Biochemist: The target is a tetrapyrrole biosynthesis uroporphyrinogen III synthase domain-containing protein from Porphyromonas.

Target sequence: MPQKIKTILVSQPKPTNTKSPYFQLMEETGVEIDFKPLFSITPVSAREFRDQKIEILEHTGVVLNSKTVADHFFKLVKELRIELPEDYKYFCNSEFVATYLQKHITVRKRKVFFPEKNGNVGDLLSLLLKYDKEHFFVPGIDGVKERYSEELAANNIVHTLGVVSKLEYTPVTKEEIEGYDMLIFFSPNGVQSLFHSIPEYEQGDQLIGCLGEGTLKSLKEAKLRVDMPVPNKDFTSINAALDHLVKSTKKKHA

Starting binder: MSILMEFRLKLDIPQKAEALEIYGHMSVKQVYKAFKGKNPDPESEKKFAKELGKFLKDLRNEIESQ

Folding the sequences together gives this model.
Amino acid sequence: MPQKIKTILVSQPKPTNTKSPYFQLMEETGVEIDFKPLFSITPVSAREFRDQKIEILEHTGVVLNSKTVADHFFKLVKELRIELPEDYKYFCNSEFVATYLQKHITVRKRKVFFPEKNGNVGDLLSLLLKYDKEHFFVPGIDGVKERYSEELAANNIVHTLGVVSKLEYTPVTKEEIEGYDMLIFFSPNGVQSLFHSIPEYEQGDQLIGCLGEGTLKSLKEAKLRVDMPVPNKDFTSINAALDHLVKSTKKKHA
Amino acid sequence: MSILMEFRLKLDIPQKAEALEIYGHMSVKQVYKAFKGKNPDPESEKKFAKELGKFLKDLRNEIESQ
Repeated sequence: MPQKIKTILVSQPKPTNTKSPYFQLMEETGVEIDFKPLFSITPVSAREFRDQKIEILEHTGVVLNSKTVADHFFKLVKELRIELPEDYKYFCNSEFVATYLQKHITVRKRKVFFPEKNGNVGDLLSLLLKYDKEHFFVPGIDGVKERYSEELAANNIVHTLGVVSKLEYTPVTKEEIEGYDMLIFFSPNGVQSLFHSIPEYEQGDQLIGCLGEGTLKSLKEAKLRVDMPVPNKDFTSINAALDHLVKSTKKKHA
Repeated sequence: MSILMEFRLKLDIPQKAEALEIYGHMSVKQVYKAFKGKNPDPESEKKFAKELGKFLKDLRNEIESQ
């Protein structure tokens, strides 16, 4: 039962950098790699937001749980022609998002909050609970459960969940998927997308690789065999693991 | 702020996936030279190895969670 790997679906966009290890791997081994994202997270339109009847300016601050949601929130604010007041507050999930924010919009540093590993507040939830008198706007993704709005509700903190992004699955056909010797997933959303398109998907001999522990958990919960989890004991990147796997199967079949 | 964090700030999700594959494939010394333009001494290499480890972990988490 040979497991020669000739064709691989990588569920990411095609690399734009010509020095990407994926191109070198294809050249060195002859393996064919197709790049196809299985989902996207896109901003909602100003019209779609207006239909929610939410007044952003009636809130005292915004919860920025990721860079993507932050981008979509500010894109929306610009499209709605809203000018956020100088006393508006920004509650970021991390120093990274806080730094990103301060480099891309004009805000006062003391209006930007984030959890600090060595500070009084170590995570975003604890930060929001500390500021329990605020009226939070919580931007969310349509199709994805919003954790912080649920926790704020459980603590009776005034907030509004508003959709600023939408999760959209990219359809694939059974014939298309069966054409690959190996599939590589990068997010639980990609696993969900596969089953949304092909509810009867059966792995059989098809190889599956993934990036990250959450993606691995999602695949296992879907009762799939994961042949190449990354990171693992030997490899920390998809390309390092693929290079080894492809070359070792070629030797056995050459 | 580290040079790796400054670099990360400029990338969108597809570019972060590309960066993970490029720099996750390289040794600590190779990445250091790519960003700093010179080879590291042992103390700089040790410090940069920690920074690089965090950088790659943060990229993986961000790609996965989007």

Structural biologist: Every structure and outcome here is a model's prediction, plausible but never measured.

Biochemist: If p.Leu9Trp/p.Arg60Trp goes into the binder, is the complex more or less stable?

Structural biologist: Far less stable, the model predicts, with no reliable placement of the binder. Its Leu9 normally rests against target Phe96, Tyr100 and Lys103, and its Arg60 against target Leu211 and Pro231. Either bulky tryptophan could crowd its site. The starting design remains the running best.

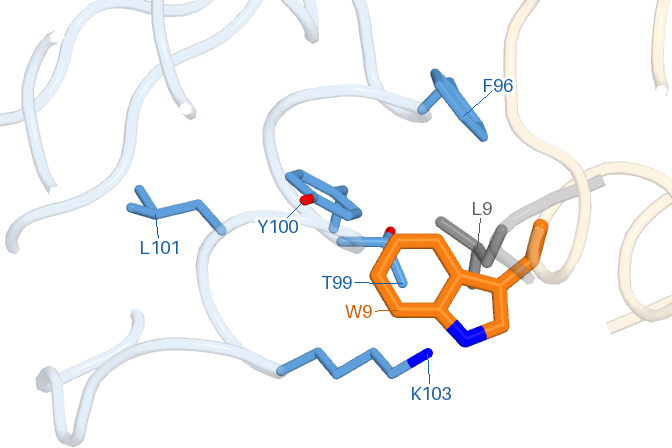
The p.Leu9Trp swap near target Phe96, Tyr100 and Lys103, with the old side chain gray, the new one orange and target residues blue. Only one of the repeated predictions is pictured each time, with dashes for its possible hydrogen bonds; the discussion ignores those that don't recur across predictions.

Biochemist: Is the binder worse after p.Met5Thr/p.Glu62Asp?

Structural biologist: Yes, it is predicted to bind worse. Binder Met5 lies against target Glu95 and Phe96, while binder Glu62 grazes target Lys67 and Phe96. Neither shorter replacement keeps a lasting contact, and binder Met1, Arg8 and Leu9 also lose contacts, so reach may matter here.

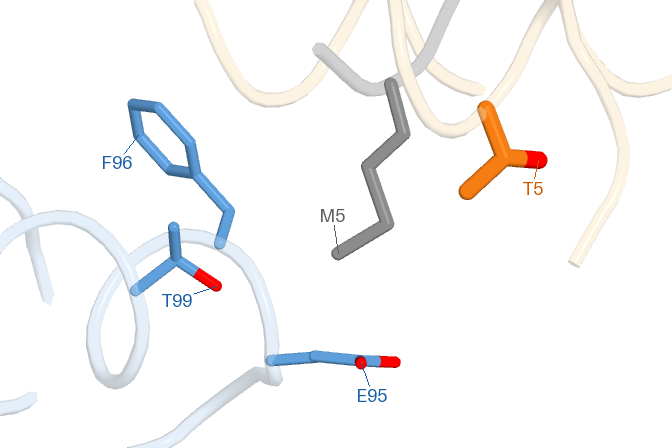
The p.Met5Thr swap near target Glu95, Phe96 and Thr99.

Biochemist: How would binding shift with p.Arg8Ala/p.Ile22Met?

Structural biologist: It is expected to strengthen, making this the running best. In the first helix, Ala8 still meets target Phe96 without arginine's bulk or charge. In the second, Met22 contacts target Pro21, whereas isoleucine met Asn17. Binder Lys16 also reaches target Phe96, and binder Lys54 forms a salt bridge with target Glu95. Either swap could be responsible.

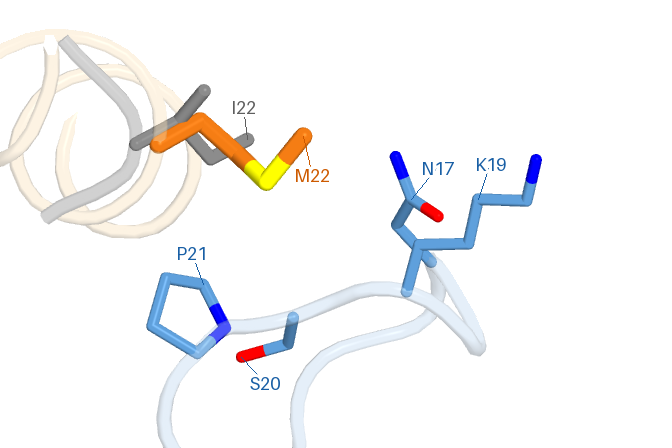
The p.Ile22Met swap near target Asn17 and Pro21.

Biochemist: Does p.Met22Phe leave the complex more or less stable?

Structural biologist: About equally stable in the prediction, so Met22 stays. The ring only brushes target Lys19 and Pro21, giving up methionine's closer contact with Pro21. That contact seems to count for little.

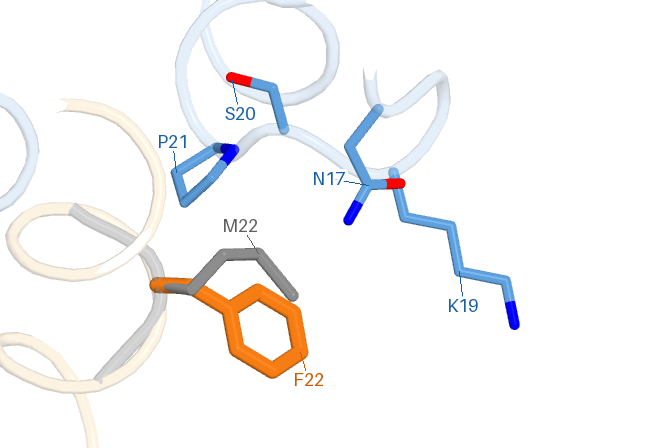
The p.Met22Phe swap near target Lys19 and Pro21.

Biochemist: Is p.Glu21Trp/p.Glu64Arg worse than the running best?

Structural biologist: Yes, predicted binding is far worse, and no dependable complex emerges. Binder Glu21 normally hydrogen-bonds to the backbone of target Ile238 and Asn239. Binder Glu64 bonds to the backbone of target Gly214 and Thr215, and to the Thr215 side chain. Both sites lie at the start of target helices, where exposed backbone NH groups welcome a carboxylate. Neither replacement offers one.

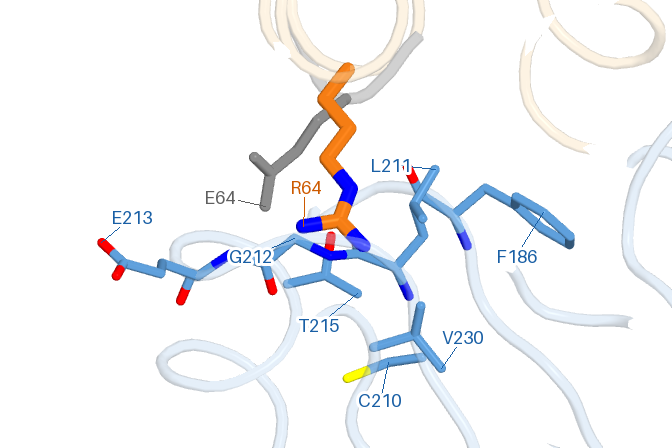
The p.Glu64Arg swap laid onto the earlier design's pose, near target Gly212, Glu213 and Thr215.

Biochemist: What would p.Glu21Lys alone do to binding?

Structural biologist: Weaken it drastically, by prediction, again leaving the binder's position unresolved. Lysine is positive and cannot accept the hydrogen bonds glutamate takes from target Ile238 and Asn239. This isolates binder position 21 and suggests it needs that acceptor.

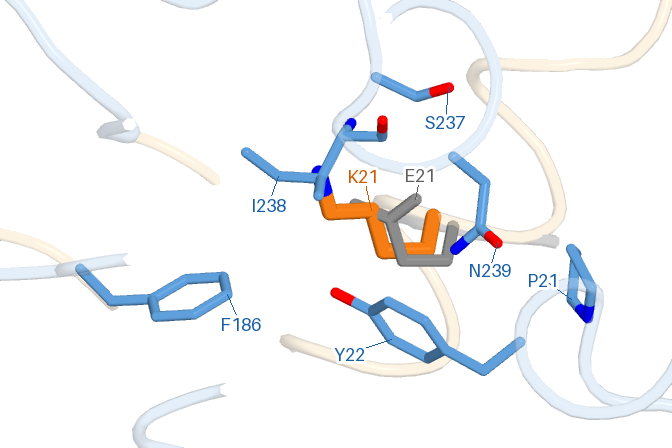
The p.Glu21Lys swap laid onto the earlier design's pose, near target Tyr22, Ile238 and Asn239.

Biochemist: Is the complex more or less stable with p.Arg60Leu/p.Glu62Ser?

Structural biologist: Much less stable, as modelled. Both sit in the binder's fourth helix. Leu60 keeps arginine's contacts with target Leu211 and Pro231, while Ser62 only skims target Phe96, which glutamate lies against. Lost charge or reach could matter, but so small a change in contacts hardly explains the drop.

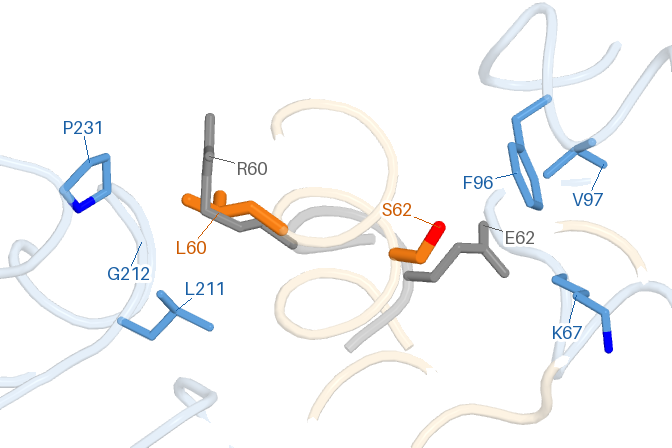
The p.Arg60Leu/p.Glu62Ser swaps near target Phe96, Leu211 and Pro231.

Biochemist: Does p.Gln30Glu make a worse binder?

Structural biologist: No, predicted binding is about the same, and the running best stands. Neither side chain at this third-helix position holds a contact with the target, so the added charge probably goes unfelt.

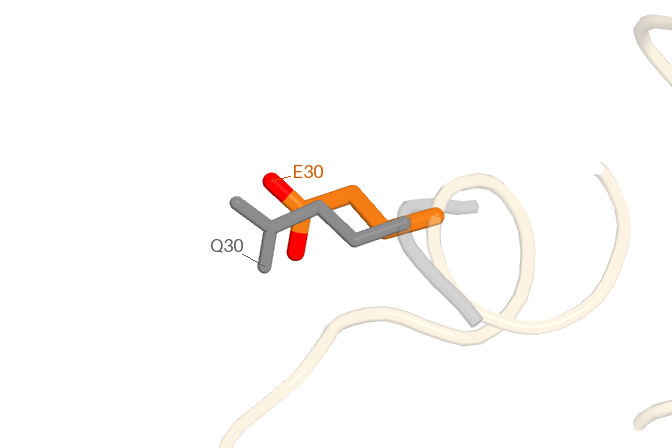
The p.Gln30Glu swap, with no target residue close enough to draw.

Biochemist: How would binding respond to p.Glu6Lys/p.Leu20His?

Structural biologist: The model expects it to strengthen, and both swaps join the running best. Binder position 6 has no persistent target contact before or after, and His20 meets target Leu211 just as leucine did. Binder Ile63 actually loses touch with that same residue. The contacts leave the gain unexplained.

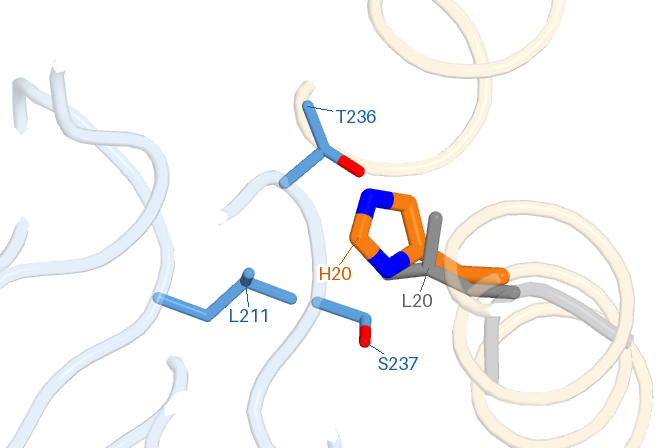
The p.Leu20His swap near target Leu211, Thr236 and Ser237.

Biochemist: Would p.Met5Arg/p.His20Asn make the complex more or less stable?

Structural biologist: Far less stable, according to the prediction. Binder Met5 rests on target Glu95 and Thr99 in the running best, but arginine merely grazes Phe96. The smaller Asn20 only brushes target Leu211 and Ser237, and binder Glu21 loses a hydrogen bond to target Asn239. A looser fit at either site could contribute.

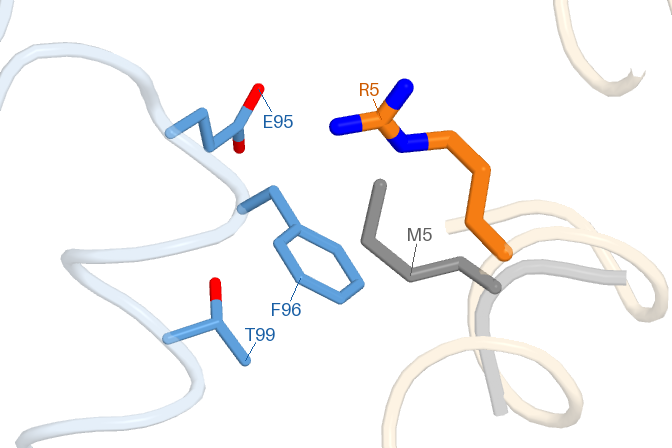
The p.Met5Arg swap near target Glu95, Phe96 and Thr99.

Biochemist: Is the binder worse with p.Gly24Glu?

Structural biologist: Yes, much worse in predicted binding. Binder Gly24, in the second helix, hydrogen-bonds through its backbone to target Thr236. Glutamate makes a hydrogen bond of its own there and presses against target Thr236 and Ser237, but the backbone bond goes. The added contacts apparently cannot replace glycine's close approach.

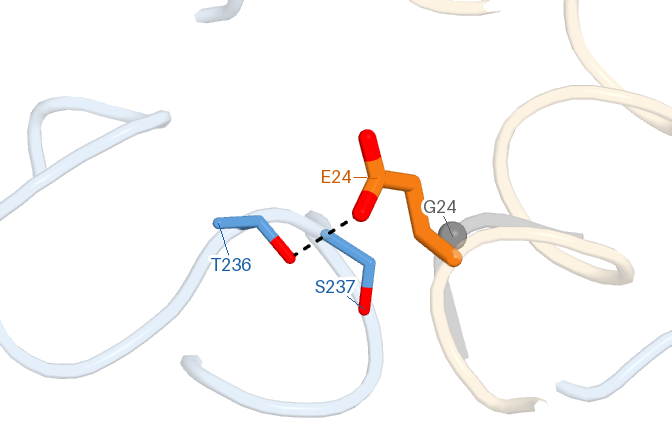
The p.Gly24Glu swap near target Thr236 and Ser237.

Biochemist: Which way would p.Glu18Met/p.Glu64Asp move binding?

Structural biologist: It is expected to weaken sharply, with no trustworthy binding arrangement. Binder Glu18 normally hydrogen-bonds to the target loop at Thr16 and Asn17, which methionine is poorly equipped to do. Asp64 keeps the charge but may be too short to reach target Gly214 and Thr215. Their effects cannot be separated.

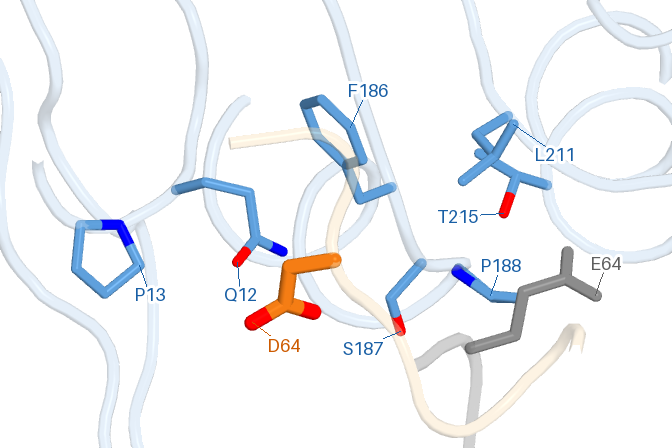
The p.Glu64Asp swap laid onto the earlier design's pose, near target Ser187 and Thr215.

Biochemist: Is the complex more or less stable after p.Pro14Phe/p.Ile63Leu?

Structural biologist: The prediction is far less stable, and the model cannot settle where the binder sits. Binder Pro14 ordinarily touches target Pro13, and binder Ile63 target Phe186. Phenylalanine adds bulk and removes proline's backbone constraint, while leucine moves a branch. Either could upset the fit.

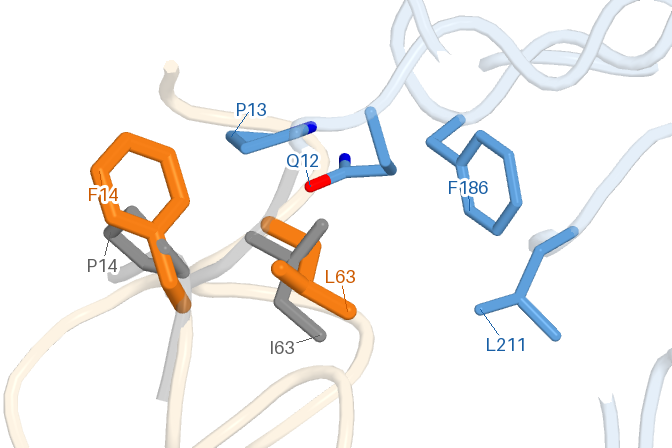
The p.Pro14Phe/p.Ile63Leu swaps near target Pro13 and Phe186.

Biochemist: Does p.Gly24Leu give a worse binder than the running best?

Structural biologist: Yes, it is computed to bind far worse. Leucine contacts target Thr236 and Ser237 but forfeits the backbone hydrogen bond, and binder Glu21 loses contact with target Tyr22. Since charged and nonpolar replacements both suffer, the likely problem is lack of room.

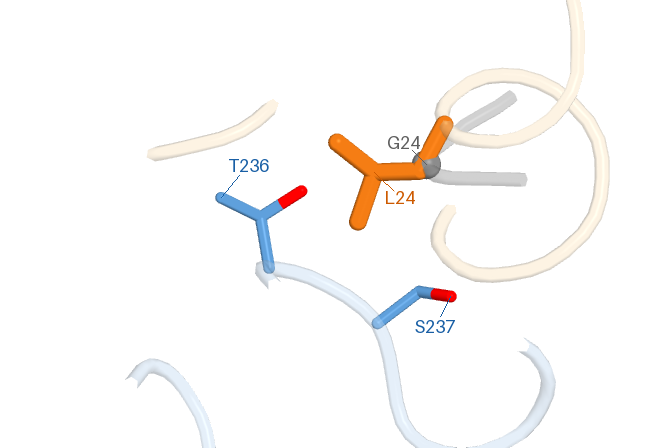
The p.Gly24Leu swap near target Thr236 and Ser237.

Biochemist: How would binding shift if the binder took on p.Lys16Met?

Structural biologist: It is predicted to strengthen, so this round gives a new running best. Met16 keeps lysine's contact with target Phe96 and adds target Lys67. An uncharged, flexible chain plausibly suits the aromatic ring while avoiding repulsion from that lysine. Binder Met5 and Asp58 also come against target Phe96.

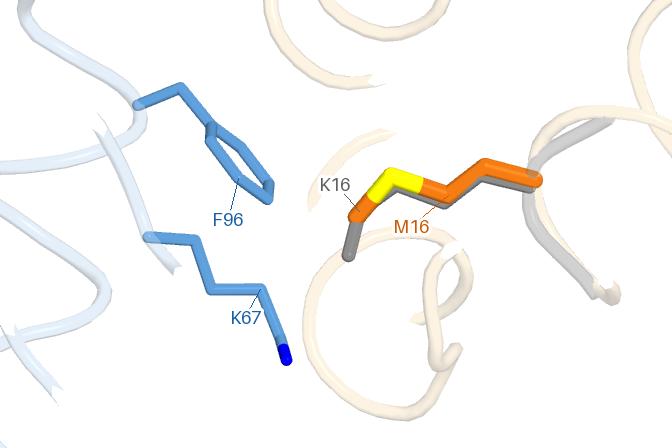
The p.Lys16Met swap near target Lys67 and Phe96.

Biochemist: Which design is best overall?

Structural biologist: That one, carrying p.Glu6Lys/p.Arg8Ala/p.Lys16Met/p.Leu20His/p.Ile22Met. Its predicted binding is far better than the starting design's.

Final binder: MSILMKFALKLDIPQMAEAHEMYGHMSVKQVYKAFKGKNPDPESEKKFAKELGKFLKDLRNEIESQ

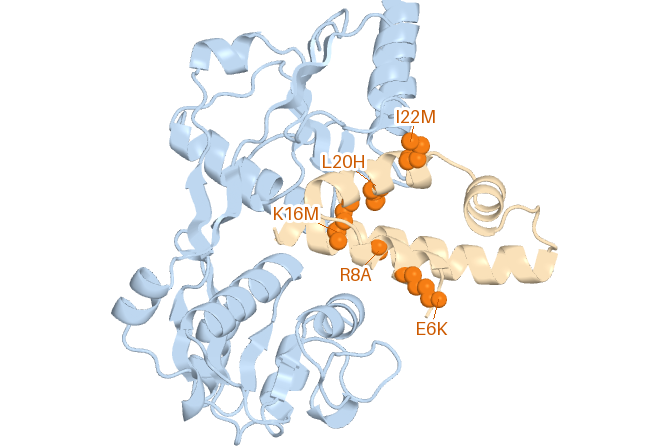
The whole final complex, with the target pale blue, the binder pale orange and side chains that differ from the start as orange spheres.

Biochemist: So what does this target want from a binder?

Structural biologist: The predictions favor binder glutamates that accept backbone hydrogen bonds: Glu21 at target Ile238 and Asn239, Glu64 at Gly214 and Thr215, and Glu18 at Thr16 and Asn17. Only position 21 is tested alone. They also favor glycine at binder position 24, beside target Thr236.

Around target Phe96, they favor nonpolar cover from binder Met5, Ala8, Leu9 and especially Met16, with Glu62 alongside. Binder His20 and Arg60 at target Leu211, Pro14 at target Pro13, and Ile63 at target Phe186 look worth keeping, though that evidence comes from paired swaps. Binder positions 22 and 30 appear more tolerant.

The predictions argue against reversing the charge at binder position 21 or adding a side chain at 24 and, less certainly, against tryptophan at 9 or 60 and shorter side chains at 5, 62 or 64.